Client: The target is a bacterial DUF6922 domain-containing protein, possibly just one domain of it, and the binder is a nanobody.

Target sequence: MTLEKFVKTRQFLFWSVDPEKLHLLNPEAVVETILNYGDWDDVQTLIKILGIKRVAKIFQKQISNWRTNYDEKIIYYFKRYFNKYA

Starting binder: EVQLVESGGGLVQAGGSLRLSCAASGFTSSLVVYGWYRQAPGKQRVVVASIDPGDLTDYANSVKGRFTISRDNAKNTVYLQMNSLKPEDTAVYYCARESLSRSNGYLSWGQGTQVTVSS

Predicted structure:
Amino acid sequence: MTLEKFVKTRQFLFWSVDPEKLHLLNPEAVVETILNYGDWDDVQTLIKILGIKRVAKIFQKQISNWRTNYDEKIIYYFKRYFNKYA
Amino acid sequence: EVQLVESGGGLVQAGGSLRLSCAASGFTSSLVVYGWYRQAPGKQRVVVASIDPGDLTDYANSVKGRFTISRDNAKNTVYLQMNSLKPEDTAVYYCARESLSRSNGYLSWGQGTQVTVSS
Repeated sequence: MTLEKFVKTRQFLFWSVDPEKLHLLNPEAVVETILNYGDWDDVQTLIKILGIKRVAKIFQKQISNWRTNYDEKIIYYFKRYFNKYA
Repeated sequence: EVQLVESGGGLVQAGGSLRLSCAASGFTSSLVVYGWYRQAPGKQRVVVASIDPGDLTDYANSVKGRFTISRDNAKNTVYLQMNSLKPEDTAVYYCARESLSRSNGYLSWGQGTQVTVSS
């Protein structure tokens, strides 16, 4: 499954994006959305498409800013998850 | 909307074992954290063990090596296996559930089950 198809099948998670422009979303935006709003199956499918090391690297860069779009609980969980499995 | 029902508590002698169960009903999501907490008389409720998505577990230092948290997703049930019980483990044990997703992130509690460990 391609990243574009993945995003299209989950349009409800990308409510702020024009449906005609979903194919333009970069991997960083998709990672941010899925880790914030996805369910377990969404997270695992994203990892299968991009690879766990790439997702972890994107996530780590996103949380390294003093202000992020992630809640503290999400940061805590995914730090531990990627530390163990990436 | 989610209900949590604990069971398996009771009276046990020191050195004994108990297995607590927490059955979840209602809306189910697989990106959730389950935890067991306990509250001894006159003390604050504290975390004992947690299990995150992907089976990441964590334990309070006082129970490491003695307690094991696990889950059965098919039954929507979380367990706490308590071995080598001590009188200081005496408390009301509570199951808690929290979704990690920003869409559904609130904490649910069970009613608690009493565990009493006699010396």

What is the site like?

Consultant: It is mostly helical, mixing aromatic target residues such as Y37, W40 and Y77 with the charged D39, D71, K73 and R80. Numbering runs sequentially along each chain, not by an antibody scheme. All structures and binding effects here are predicted by computation, not measured.

Client: Each round changes the parent sequence, meaning the best binder so far. How does S30E/P53V/S101T fare?

Consultant: It ranks lower. In the parent, S30 hydrogen-bonds to target D39, P53 rests against target W40 and Y77, and S101 bonds to the backbone of target Y37. The variant cannot be placed reliably, so which change hurts is unclear.

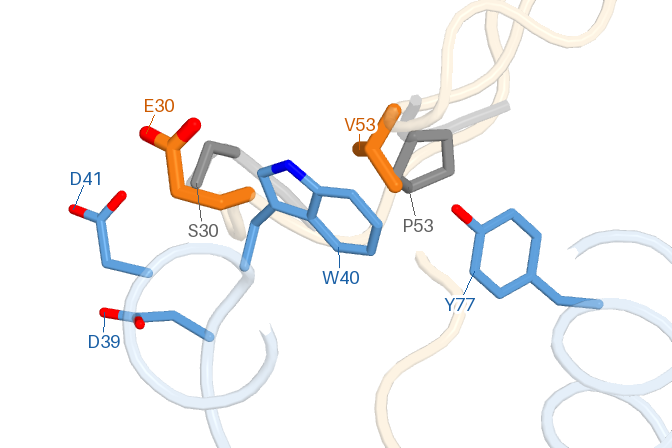
Binder changes P53V/S30E beside target D39, W40, D41 and Y77, with old side chains gray, new ones orange and target residues blue. In every panel, a dashed line is a polar contact in that particular model; the description keeps to bonds found in a majority of the models.

Client: What about L56Y/T57D/S103W?

Consultant: The predicted effect is negative. Binder L56 lies against target Y77, R80, Y81, K84 and Y85, while binder T57 and S103 hardly reach the target. Tyrosine may fit leucine's space poorly, but there is no dependable structure to confirm it.

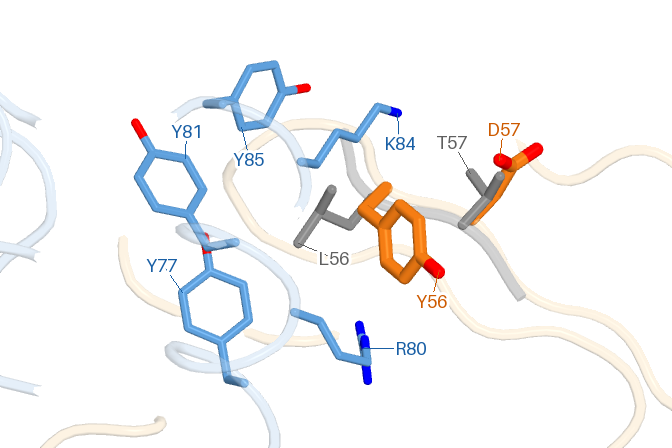
L56Y/T57D with target Y77, R80, Y81, K84 and Y85.

Client: And L31M/S103R?

Consultant: A predicted gain, and both changes carry forward. In CDR1, M31 keeps leucine's contacts with target D39 and W40 and also reaches target Y77 and F78; flexible methionine generally suits aromatic surroundings. In CDR3, R103 lies against target L13 and Y37 and bonds to the latter's backbone. Either or both could be responsible.

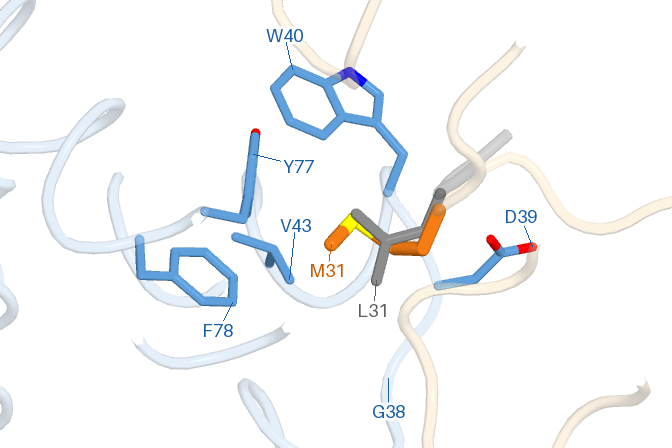
L31M with target D39, W40, Y77 and F78.

Client: How does S30Y/G54Y/T57W compare?

Consultant: It ranks far lower, with no trustworthy placement. It removes the binder S30 hydroxyl that bonds to target D39 and W40, and enlarges binder G54, whose backbone bonds to target Y85. Three large rings may crowd the interface.

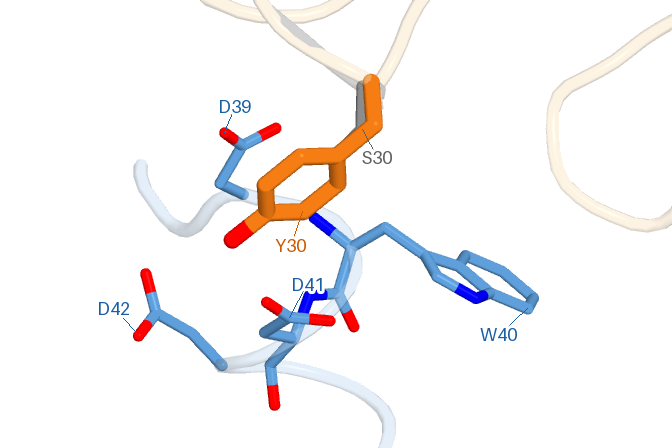
S30Y, laid onto the parent's pose, with target D39, W40, D41 and D42.

Client: What does L100T do alone?

Consultant: It makes the design much less likely to bind, by the model. Binder L100, in CDR3, sits against target K73 and Y77. The variant's position is uncertain, but the shorter, more polar threonine probably cannot cover that lysine stem and aromatic ring.

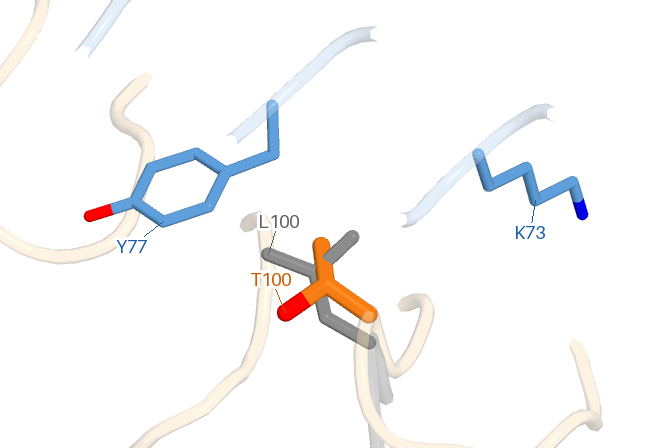
L100T with target K73 and Y77.

Client: And S30Y/S99D/R103I?

Consultant: That is computed to be unfavorable. Y30 leans on target W40 but lacks serine's side-chain hydrogen bonds. D99 loses a backbone bond to target K73, and I103 touches target Y37 without arginine's bond to its backbone. Any of these lost bonds could matter.

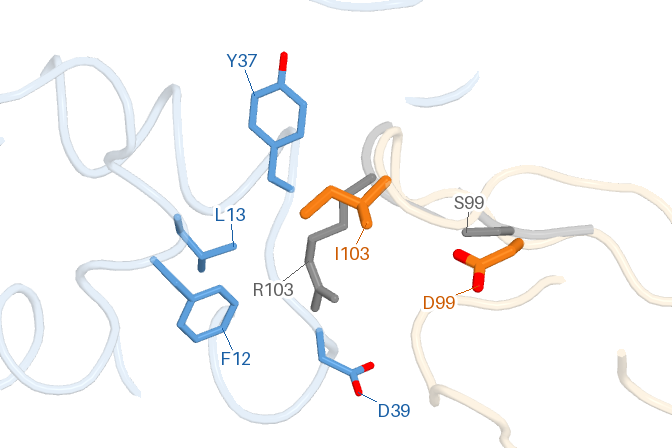
R103I/S99D with target F12, L13, Y37 and D39.

Client: What comes of T57E/L100M/R102T?

Consultant: A large predicted loss, without a reliable pose. Besides altering binder T57 and L100, it removes binder R102, which spans target N36, Y37, N69 and I74 and forms a salt bridge with target D71. Threonine has neither that reach nor that charge, though its share of the loss is unknown.

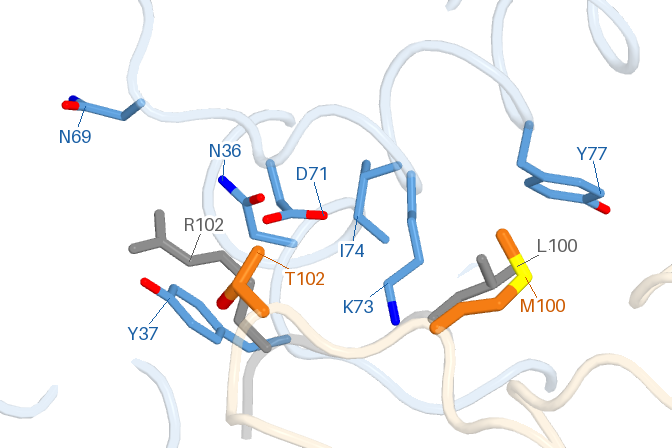
R102T/L100M with target N36, Y37, N69, D71, K73, I74 and Y77.

Client: What about D52Y?

Consultant: It ranks far higher and becomes the parent sequence. This CDR2 position gives up a salt bridge to target R80, and its new ring meets target Y76 as well as Y77. Binder D58 now pairs with target R80 and hydrogen-bonds to target Y76, while the binder T57 backbone also bonds to that arginine. The gain plausibly comes from added aromatic packing while neighbors take over the polar work.

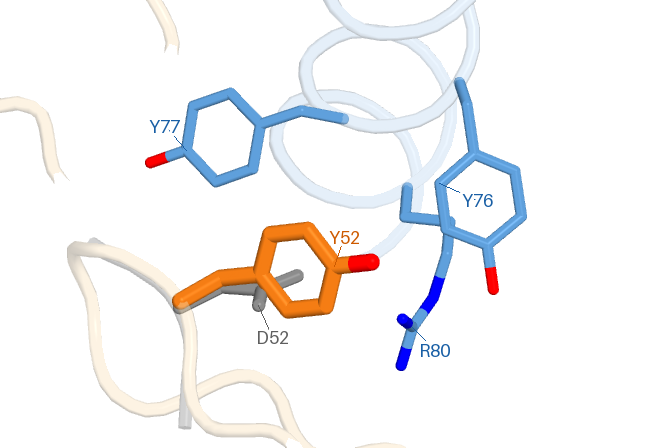
D52Y with target Y76, Y77 and R80.

Client: How does S30L/Y52W/P53L do?

Consultant: The predicted effect is strongly negative. L30 loses the hydrogen bonds to target D39 and W40, and L53 no longer packs against target Y77, although W52 adds contact with target K73. Backbone bonds from binder M31 and S99 also vanish, suggesting a disturbance across several loops.

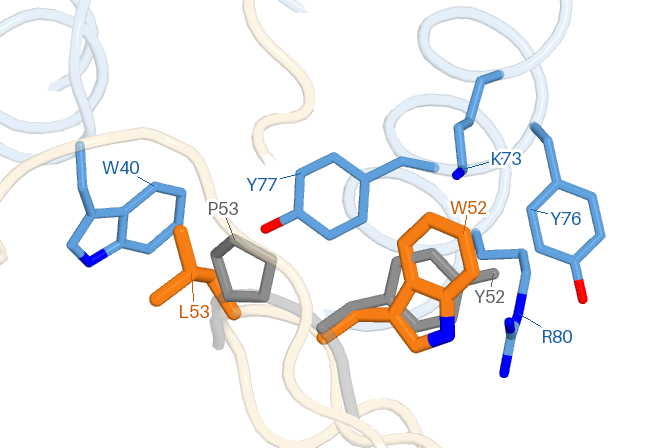
Y52W/P53L with target W40, K73, Y76, Y77 and R80.

Client: And S29L/S30Y/P53Y?

Consultant: This round is computed to be favorable, so all three are kept. Y53 lies against target W40 and retains the backbone bond to target Y77, while L29 and Y30 only graze the target. Binder L100 gains contact with target I74, and binder R102 with target N69. Yet the hydrogen bonds to target D39 and the salt bridge to target D71 disappear, so the contacts do not readily explain the gain.

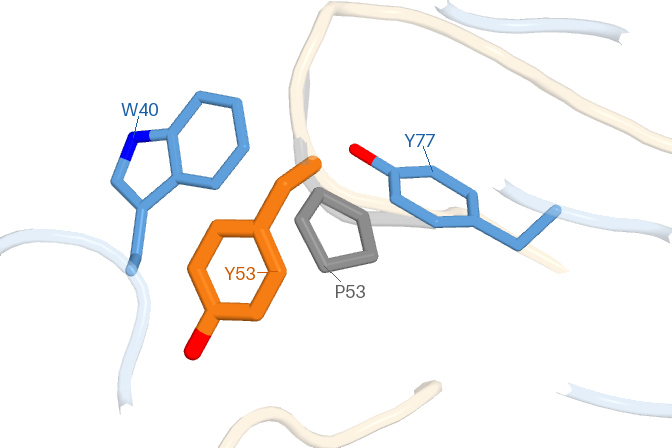
P53Y with target W40 and Y77.

Client: Where does Y52L/S99E land?

Consultant: It ranks much lower. L52 still touches target Y77 but misses target Y76. E99 loses the backbone bond to target K73, and binder S101 loses its bond to target N36. Either change could account for the drop.

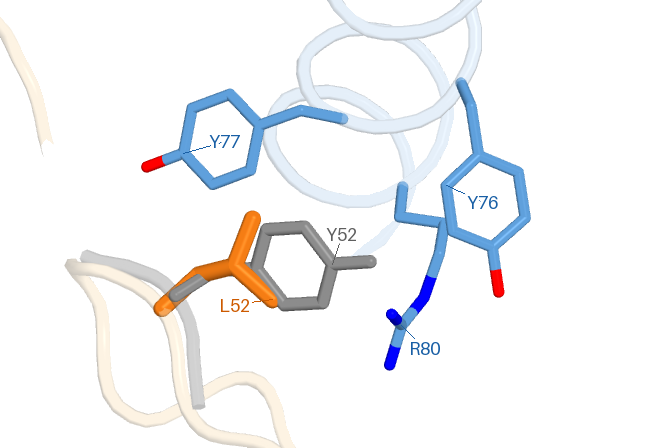
Y52L with target Y76, Y77 and R80.

Client: What about Y53M?

Consultant: A large predicted loss. M53 touches target W40 and Y77, and binder R102 even regains its salt bridge, but binder Y52 loses target Y76 and binder L100 loses target I74. The ring at binder position 53 may help seat the surrounding interface.

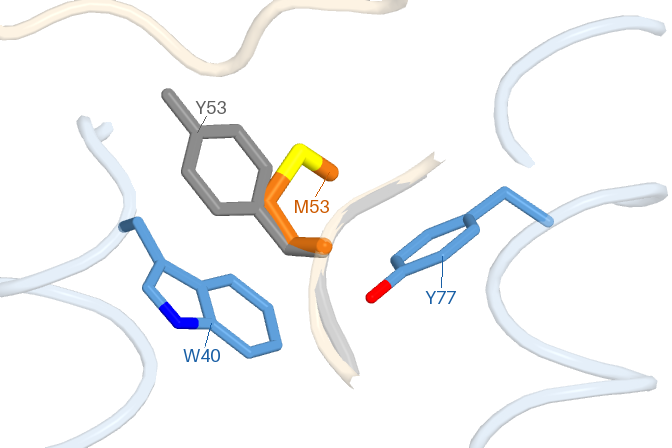
Y53M with target W40 and Y77.

Client: And L56D/T57D/S101E?

Consultant: By the model, it is far less likely to bind, and no clear pose emerges. Aspartate puts a charge where L56 covers target Y77 and Y81, and glutamate replaces a serine bonded to the backbone of target N36. Burying acids may cost more than the nearby target R80 and K84 repay.

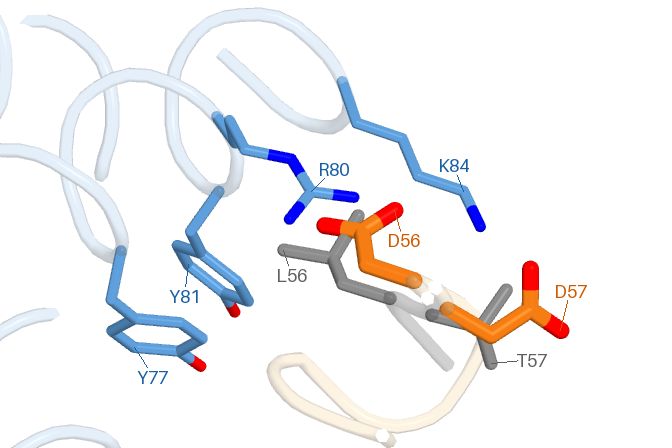
L56D/T57D, laid onto the parent's pose, with target Y77, R80, Y81 and K84.

Client: How does Y52W fare by itself?

Consultant: It ranks lower. Tryptophan keeps contact with target Y76 and Y77 and adds target K73, so no lost contact explains this. Perhaps the larger ring fits less comfortably.

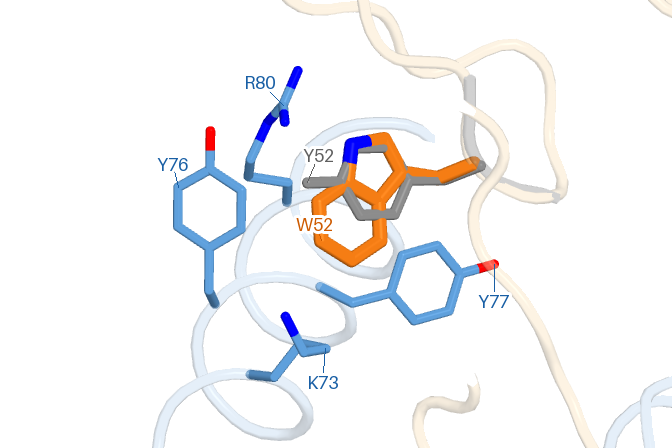
Y52W with target K73, Y76, Y77 and R80.

Client: What about M31F/R102K?

Consultant: The pair is computed to be unfavorable. F31 keeps methionine's aromatic neighbors but loses target D39, while K102 preserves most of arginine's contacts. Despite some new contacts elsewhere, binder Y52 slips off target Y76 and binder L100 off target I74.

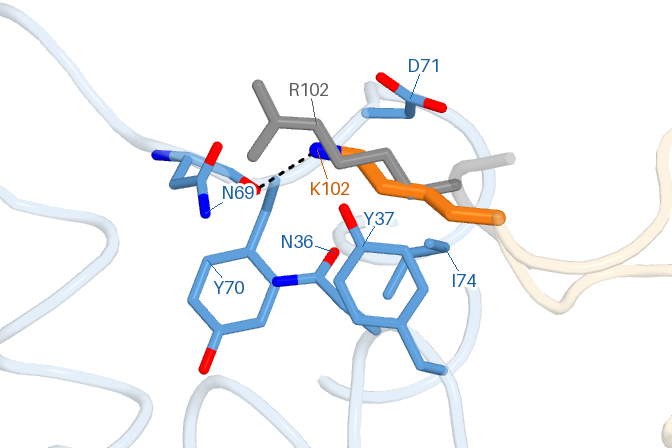
R102K with target N36, Y37, N69, Y70, D71 and I74.

Client: How does M31L/Y52R/L100W compare with the parent sequence?

Consultant: It ranks far lower and cannot be placed with confidence. It returns binder position 31 to leucine, puts a charge where Y52 meets target Y76 and Y77, and greatly enlarges the side chain that lies against target K73, I74 and Y77. Their separate effects are unresolved.

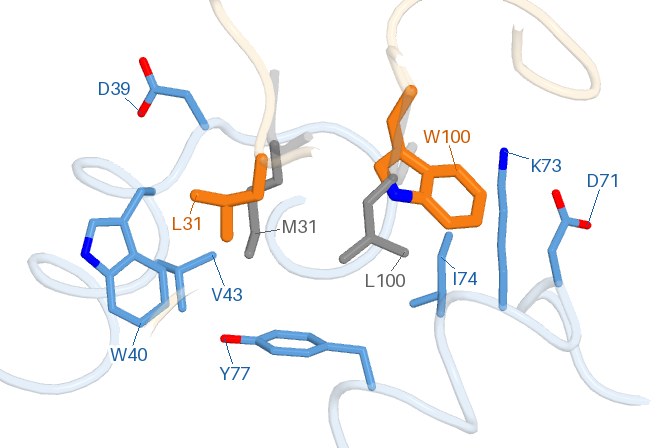
L100W/M31L, laid onto the parent's pose, with target D39, W40, K73, I74 and Y77.

Client: And R102K alone?

Consultant: The predicted effect is about neutral, and the parent sequence stays. Lysine keeps the contacts with target N36 and Y37, trading those with target N69 for a salt bridge to target D71, so either long, basic side chain seems to suit this position. This points to M31F as the likelier cause of the loss with M31F/R102K, perhaps because a rigid ring adapts less well than methionine.

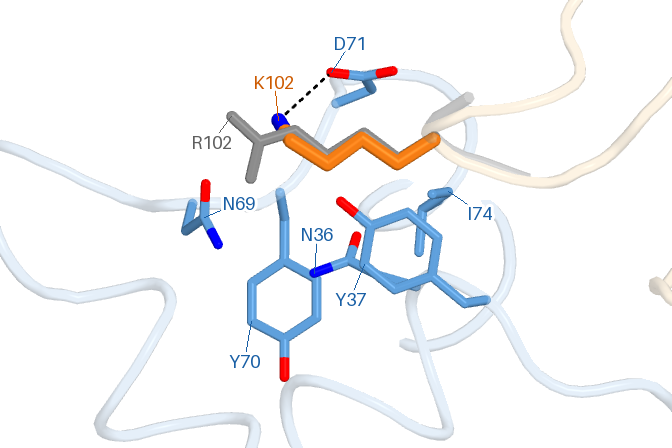
R102K with target N36, Y37, N69, Y70, D71 and I74.

Client: Which design is best overall?

Consultant: The one carrying S29L/S30Y/L31M/D52Y/P53Y/S103R. It ranks far higher than the start, and its interface is predicted with confidence.

Final binder: EVQLVESGGGLVQAGGSLRLSCAASGFTLYMVVYGWYRQAPGKQRVVVASIYYGDLTDYANSVKGRFTISRDNAKNTVYLQMNSLKPEDTAVYYCARESLSRRNGYLSWGQGTQVTVSS

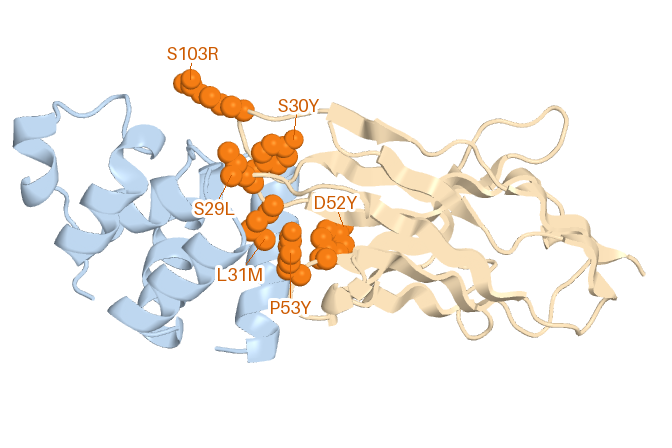
The final complex, with the target pale blue, the binder pale orange and side chains that differ from the start as orange spheres.

Client: What does this target want from a binder?

Consultant: The predictions favor well-fitted packing around target W40, Y76 and Y77. Single changes support binder tyrosine at 52 over aspartate or tryptophan, tyrosine at 53 over methionine, and leucine at 100 over threonine. Arginine and lysine serve about equally at binder position 102. Combined changes suggest, less firmly, methionine at 31, leucine at 56 and arginine at 103, while binder D58 supplies the salt bridge to target R80. The predictions disfavor adding several acids together, or several bulky rings that include positions 54 and 57, and an extra contact or salt bridge is no guarantee of a higher rank.